The binder, a nanobody, covered a patch of the thiamine biosynthesis protein ThiS from Hyphomonas where a β-strand lay beside an α-helix. The strand offered backbone groups for hydrogen bonding, hydrophobic side chains lined the space between strand and helix, and a glutamine and an arginine stood near the end of the helix. All structures and outcomes described here were computed, and none was measured.

Target sequence: MKISFFGKISDPIGKTLEIAFPESGMSVADIRQVIAQACRTDMILDKTIRAAVNDEVVLENHIVMPGDDVIFMSALSGG

Starting nanobody sequence: DVQLQESGGGSVQAGGSLTLSCTASGLTTSVRSMGWYRQAPGKERELIATIFNNGVLVYKDSVQGRFIITRDNTGDNTKSTVTLQMNRLKPEDTAVYYCNTFDILKRVYTWGQGTRVTVSS

Structure prediction before any mutation:
């Protein structure tokens, strides 16, 4: 599945990654850890980077299933 | 201590294929992933693909569908071989390719020496 990145988080990671994980799913928190290790950046672990799944902002314990639309968004500068 | 040896690099024409191999020894249960990264001249080292012990795979978007990372499941848990099958190679894939592990307890990345891939147009 494709995970999209918006804002400054896309600088170290890129605009998208392809991640394959088990059919039982993964929590948002676990997905952040996978990205941090693979891309060698702790920026994704910052709580100001928000997660949205299927167009809804979710909590860290939300289980993402294969086929979900996942977006990580950094806070925008400016007002 | 983890030791990594890459092999399989070389020169190939655009559209061709190469298979990179990384043999690892000294693995412990705290080593949770192995991956391939590349560095072109004047650029920073970048993720290509990572395979985690639990089966999670991560690919850079630009190589998805062209590159395939696999890992053997030997009976010796201190050793492993990870393979990167690179298909439909492009001149922009030219780089030194590095094998890497991450130890979650020590919080240490271990890198191989690198293997050079050159793709000619």
């Amino acid at each position: 599945m494709k995970i999209s990145f918006f804002g400054k988080i896309s600088d170290p990671i890129g605009k998208t990654l392809e991640i394959a994980f088990p059919e039982s799913g993964m929590s948002v928190a676990d997905i952040r850890q996978v990205i941090a290790q693979a891309c060698r950046t702790d920026m994704i672990l910052d709580k100001t980077i928000r997660a949205a799944v299927n167009d809804e902002v979710v909590l860290e314990n939300h289980i993402v299933m294969p086929g979900d639309d996942v977006i990580f968004m950094s806070a925008l500068s400016g007002g | 201590d983890v030791q990594l040896q890459e092999s399989g690099g070389g020169s190939v024409q655009a559209g061709g294929s190469l298979t990179l191999s990384c043999t690892a020894s000294g693995l412990t249960t705290s080593v949770r992933s192995m991956g391939w990264y590349r560095q072109a001249p004047g650029k920073e080292r970048e993720l290509i693909a990572t395979i985690f012990n639990n089966g999670v795979l991560v690919y850079k978007d630009s190589v998805q569908g062209r590159f395939i990372i696999t890992r053997d499941n030997t009976g010796d848990n201190t050793k492993s071989t990870v393979t990167l099958q690179m298909n439909r190679l492009k001149p922009e894939d030219t780089a030194v390719y590095y094998c890497n592990t991450f130890d979650i307890l020590k919080r240490v990345y271990t890198w191989g020496q690198g293997t050079r891939v050159t793709v000619s147009s």

Residues were numbered sequentially along each chain, without an antibody numbering scheme. In the starting design, the binder's CDR2 ran along the target strand, with L57 and Y59 forming backbone hydrogen bonds to target A20 and E18. Binder V56 lay against target F21, M26 and V34, and binder V58 against target L17, I19 and A38. Binder F52 and F102 met target Q37, while binder Y37, Y109 and W111 gathered around target R40. Each variant was made from the working design, the best one up to that point.

The edit S33R, in CDR1, was predicted to weaken binding greatly. The serine had only grazed target Q37, and with arginine the complex could not be modelled with confidence. A long, charged side chain may have lacked room beside the helix, although there were no reliable contacts to confirm this. Serine was retained.

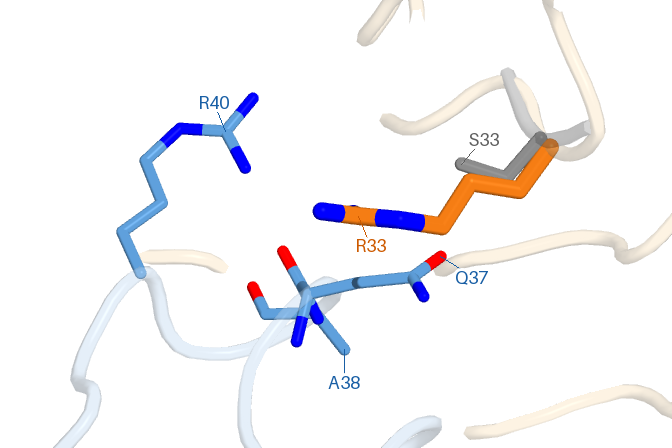
S33R is laid onto the earlier design's pose, with the old side chain in gray, the new one in orange and target Q37, A38 and R40 in blue. Here and below, any dashes link polar atoms that lie close in one sampled model; a bond that most other predictions lack is treated as absent in the text.

With T50L, in CDR2, predicted affinity fell. Threonine had made marginal contact with target A38 on the helix, and leucine rested against it more fully. The added contact did not explain the loss, which may have reflected a cost of fitting a larger side chain there. The edit was dropped.

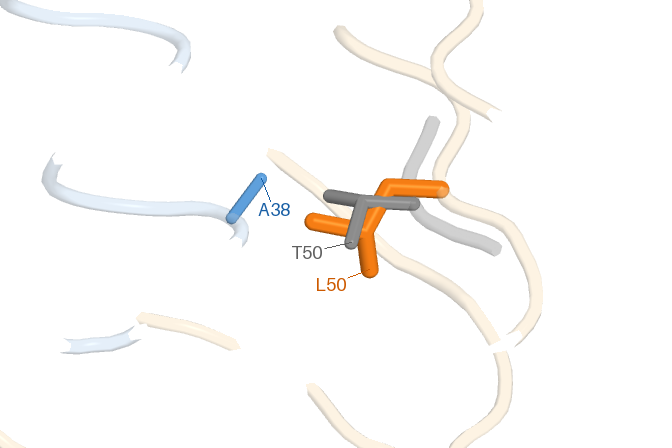
T50L is shown beside target A38.

The CDR2 variant L57F came out far behind in the prediction. Leucine had paired through its backbone with target A20, whereas the phenylalanine variant had no reliable placement on the target. Possibly the rigid aromatic ring disturbed the pairing of the strands.

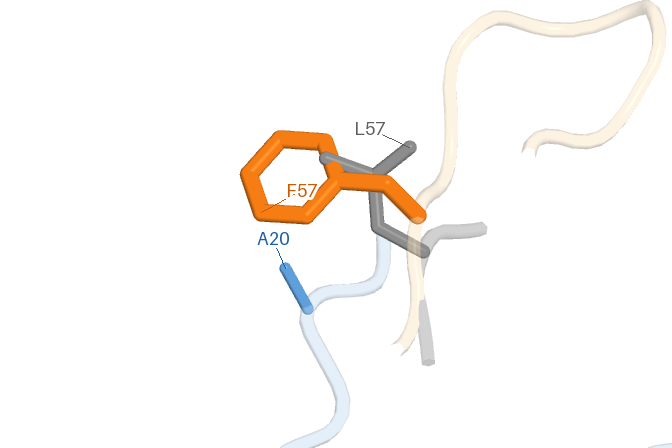
L57F is laid onto the earlier design's pose next to target A20.

At the same position, L57I was predicted to strengthen binding, and it entered the working design. The backbone hydrogen bond to target A20 was present before and after, so the contacts gave no reason for the gain. Isoleucine branches at its β-carbon and tends to favor an extended backbone, which might have helped in this setting.

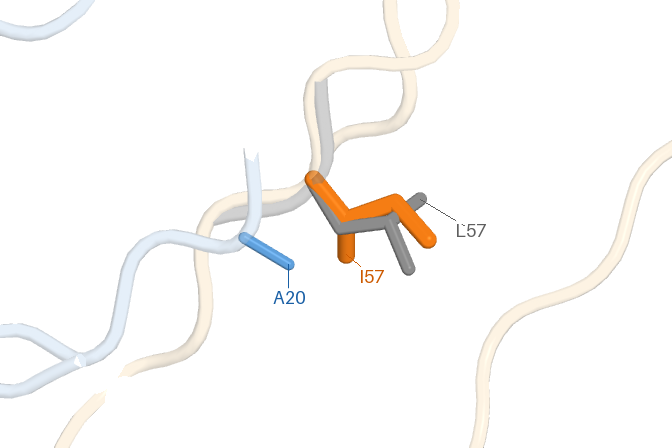
L57I is shown with target A20.

The modelled interaction got stronger with I104T, in CDR3, and this edit was also carried forward. Isoleucine had made no stable contact with the target, while threonine lightly brushed target Q37. So faint a contact was a thin explanation, but a smaller, polar side chain may have suited the rim of the interface better than a hydrophobic one.

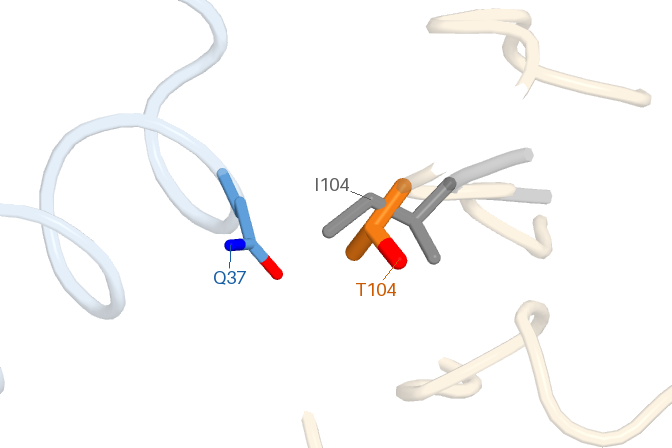
I104T is shown near target Q37.

The combination R32N+I57L+F102Y raised predicted affinity greatly and became the working design. In CDR1, R32 had lacked a steady partner, but N32 formed a hydrogen bond to target Q37, and the neighboring binder S33 gained one too. The restored L57 kept its backbone bond to target A20 and now also leaned against that residue. In CDR3, Y102 lay against target Q37 as phenylalanine had. A glutamine amide can both donate and accept hydrogen bonds, making short polar partners a plausible source of the gain, although this variant alone could not apportion credit.

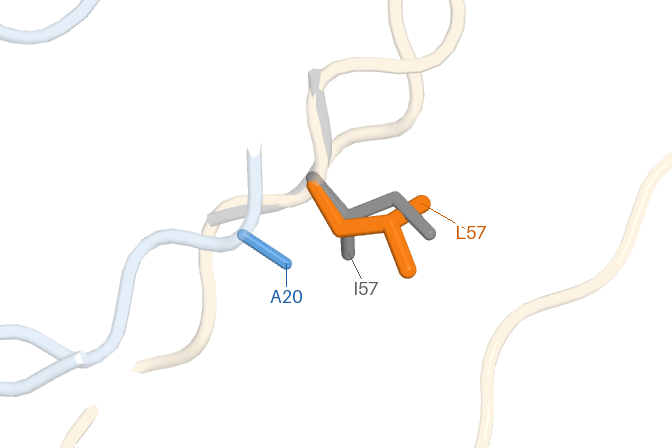
I57L, one of the combined edits, is shown with target A20.

Y59G, in CDR2, left predicted affinity about where it was, and tyrosine stayed. Glycine preserved the backbone hydrogen bond to target E18, which suggested that the ring was dispensable. Nearby contacts shifted in both directions: binder V58 exchanged target L17 for V34, for example, and binder K60 picked up target L17.

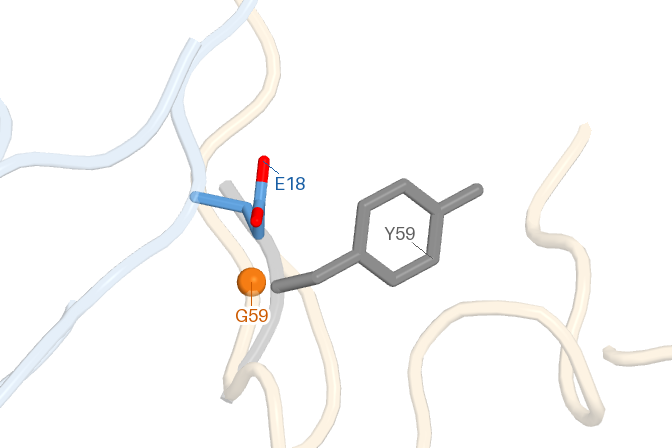
Y59G is shown opposite target E18.

V58I, also in CDR2, made no clear difference to the modelled interaction and was not adopted. Isoleucine kept the valine's contacts with target L17, I19 and A38 and added V34, while binder V56 traded target V34 for I19. The hydrophobic space between strand and helix apparently accommodated the extra carbon by redistributing its contacts.

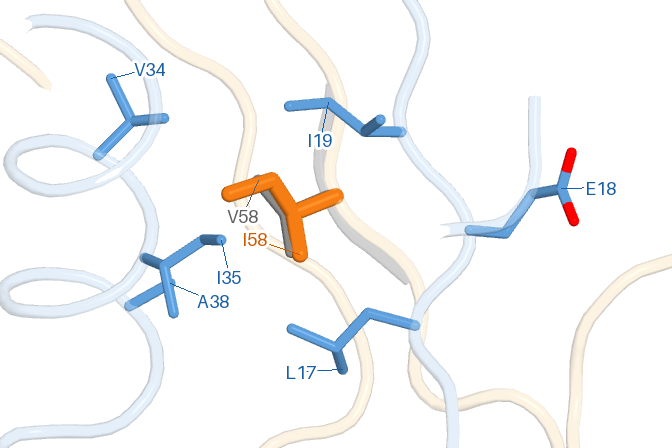
V58I is shown among target L17, E18, I19, V34, I35 and A38.

Predicted affinity fell sharply with the CDR3 edit Y102D. The tyrosine had lain against target Q37, which aspartate scarcely reached. Binder S33 also lost its hydrogen bond to that glutamine, and binder Y109 lost one that it made to the glutamine's backbone in the working design. The ring probably helped to hold target Q37 among its partners, a role for which a short, charged side chain was poorly suited.

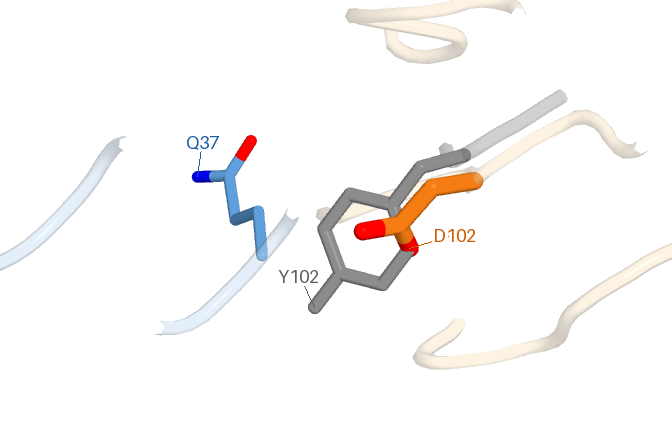
Y102D is shown beside target Q37.

The variant T104K came out level with the working design in the prediction, so threonine remained in CDR3. Its faint contact with target Q37 disappeared, and lysine found no steady replacement. This suggested that the earlier benefit at this position owed more to exchanging isoleucine for a polar residue than to any particular contact.

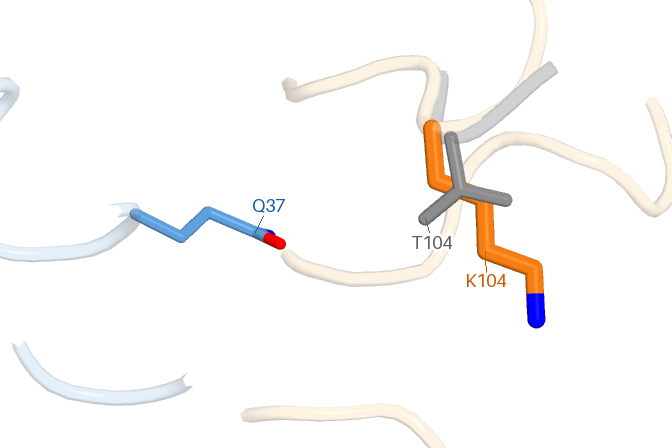
T104K is shown with target Q37.

With N32K+Y59W+Y109Q, which altered every CDR, the modelled interaction got weaker. K32 only skimmed target Q37 where asparagine had made a hydrogen bond, and the bond from binder S33 vanished as well. Q109 stayed against target R40 but lacked the tyrosine's bond to the backbone of target Q37. W59 kept its backbone pairing and spread across target E18, I19 and A20. The added contact along the strand seemed insufficient to offset the losses at the helix, though the individual effects were not separated.

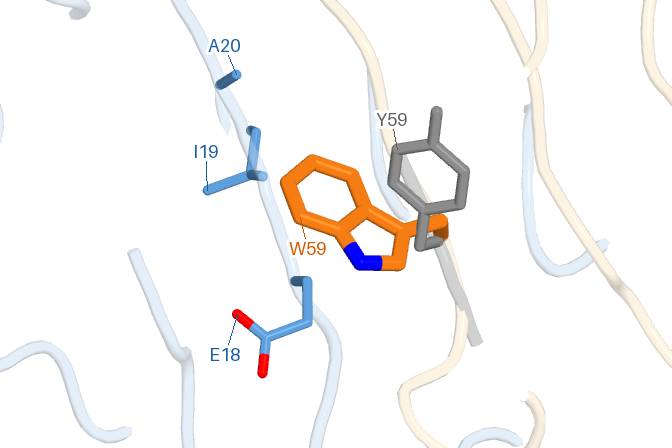
Y59W, one of the combined edits, is shown with target E18, I19 and A20.

V56I+L57V+Y109S was predicted to weaken binding greatly. In CDR2, I56 met the same target residues as valine had (F21, M26 and V34), while V57 kept the backbone bond to target A20 but no longer rested against it. In CDR3, S109 gave up both the bond to the backbone of target Q37 and the close fit against target R40. That arginine instead formed hydrogen bonds with binder S109, Y37 and N100. These polar contacts may have been a poor substitute for the ring, but the CDR2 edits could also have contributed.

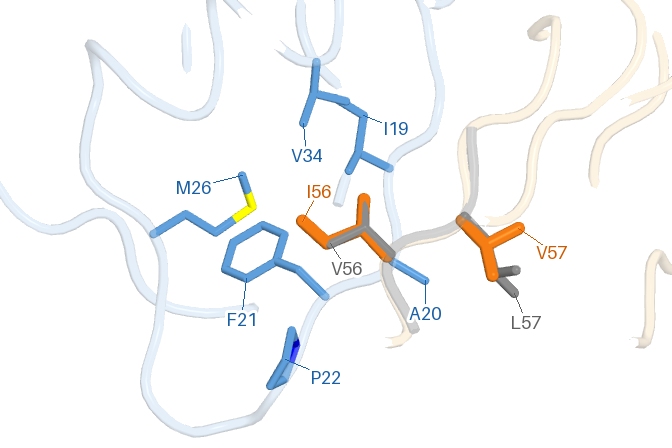
V56I and L57V are shown with target I19, A20, F21, P22, M26 and V34.

Y109V, made alone, came out far behind in the prediction. Valine still touched target R40, but the hydrogen bond to the backbone of target Q37 was gone, as was the bond from binder S33. A new contact between binder F52 and target A38 did not compensate. Hydrophobic contact with the arginine thus appeared insufficient at this CDR3 position, where tyrosine supplied both reach and a hydroxyl group.

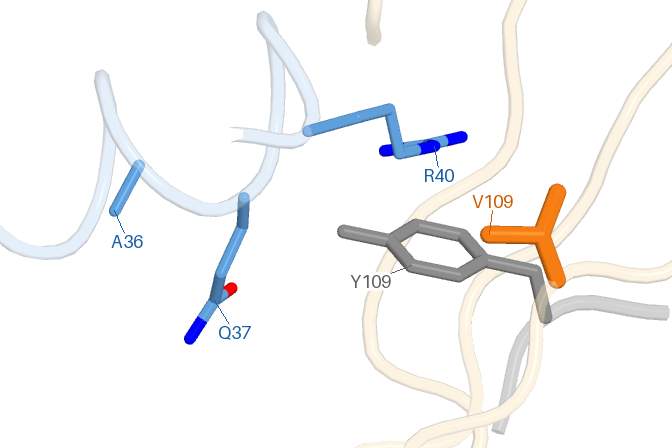
Y109V is shown near target A36, Q37 and R40.

The modelled interaction became much weaker with V58P. Valine had sat against target L17, I19 and A38, and the proline variant yielded no trustworthy arrangement of the complex. Proline restricts the backbone and lacks an amide hydrogen, so it probably distorted CDR2 between the residues that paired with the target strand.

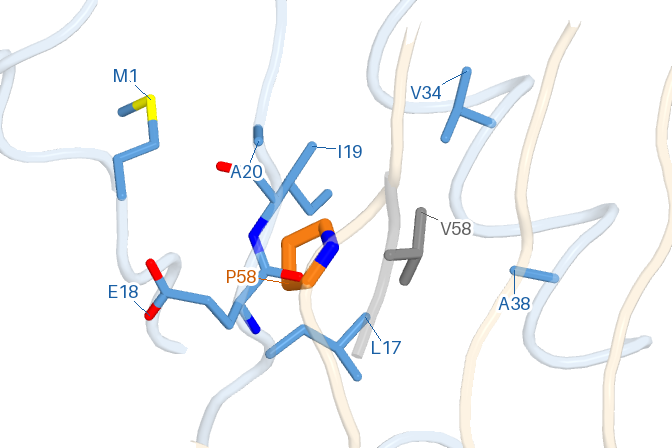
V58P is laid onto the earlier design's pose among target M1, L17, E18, I19, A20, V34 and A38.

N32L, in CDR1, lowered predicted affinity by a wide margin. Leucine is close to asparagine in size, but its side chain cannot form hydrogen bonds, and it made no lasting contact with the target. Both position 32 and binder S33 lost their bonds to target Q37. This isolated edit supported the inference that the asparagine's amide helped to organize the polar contacts of the loop.

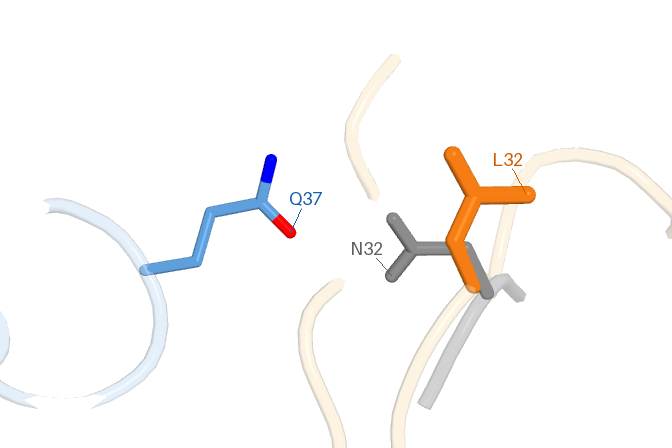
N32L is shown next to target Q37.

Predicted binding was essentially unchanged by the CDR2 edit Y59K, which was not kept. Lysine maintained the backbone bond to target E18, lay along that residue and formed a salt bridge with it. Meanwhile binder V56, L57 and V58 lost close contact with target F21, A20 and L17, respectively, although V58 gained target V34. These losses, or the cost of stripping water from the charges, may have cancelled any benefit from the salt bridge.

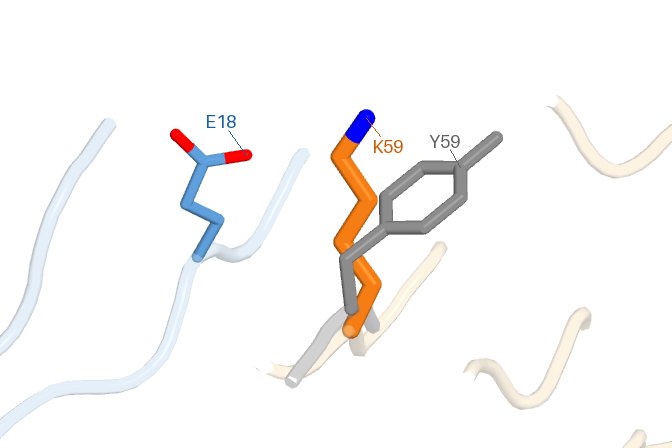
Y59K is shown with target E18.

For N32K+G55N+L57M, predicted affinity fell steeply. The CDR2 contacts changed little: N55 remained at the fringe of target A20, as glycine had been, and M57 reproduced the leucine's contacts with it. In CDR1, lysine again failed to hydrogen-bond to target Q37, and the bond from binder S33 was again lost. This was the most visible explanation, although replacing a flexible glycine or the leucine could have carried costs of its own.

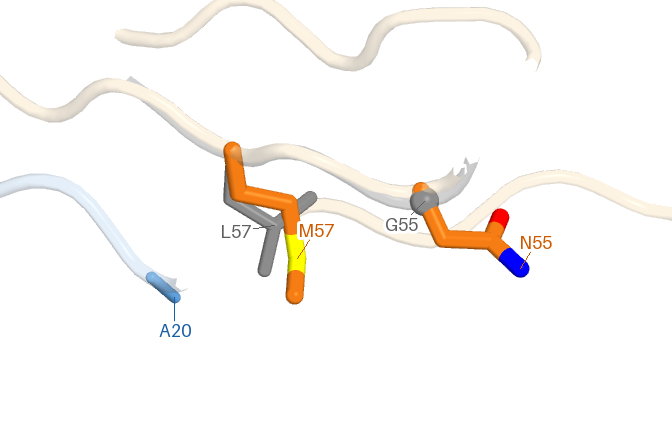
L57M and G55N are shown beside target A20.

The reversion Y102F came out about even in the prediction, and tyrosine was retained in CDR3. Either ring lay against target Q37, so the hydroxyl appeared to matter little. By inference, F102Y had contributed little to the large gain from R32N+I57L+F102Y, and R32N was its likeliest source.

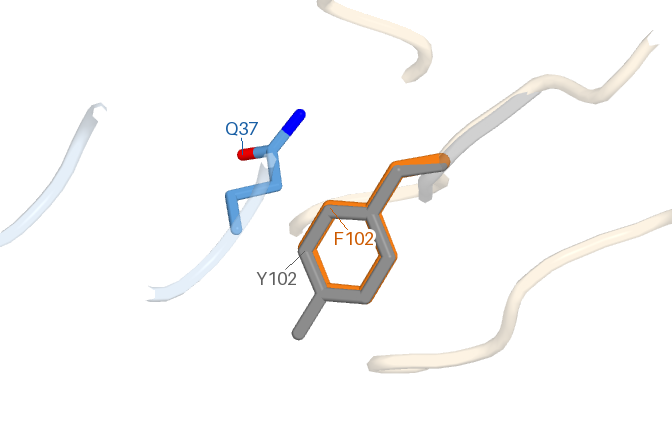
Y102F is shown with target Q37.

The best design overall carried R32N+F102Y+I104T, with position 57 returned to its original leucine. It came out far ahead of the starting nanobody in the prediction, and its interface was modelled with confidence.

Final nanobody sequence: DVQLQESGGGSVQAGGSLTLSCTASGLTTSVNSMGWYRQAPGKERELIATIFNNGVLVYKDSVQGRFIITRDNTGDNTKSTVTLQMNRLKPEDTAVYYCNTYDTLKRVYTWGQGTRVTVSS

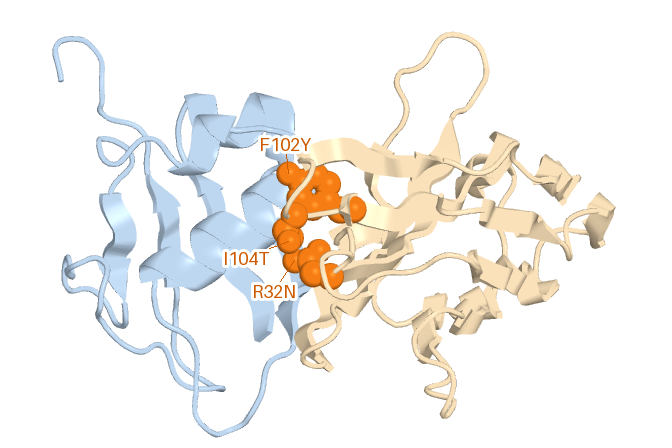
The whole final complex is shown with the target in pale blue, the binder in pale orange and the side chains that differ from the start as orange spheres.

Taken together, the predictions favored a binder that surrounded target Q37. This called for short hydrogen-bonding side chains at binder positions 32 and 33 (asparagine and serine), an aromatic ring at 102, and a tyrosine at 109 that reached the glutamine's backbone while lying against target R40. Every variant that lost the hydrogen bond from binder S33 fell behind. At nearby binder position 104, a polar residue was preferred to isoleucine.

Along the target strand, the predictions favored an intact CDR2 backbone pairing with target E18 and A20, with aliphatic side chains at binder positions 56 to 58: valine at 56, leucine or isoleucine at 57, and valine or isoleucine at 58. Position 59 seemed to act mainly through its backbone and accepted tyrosine, glycine or lysine. The binder edits to avoid were added bulk at 33 or 50, phenylalanine at 57, proline at 58, and removal of the amide at 32 or the rings at 102 and 109. Extra contacts along the strand brought no clear predicted gain, whereas disrupting the hydrogen bonds around target Q37 was consistently costly in the models.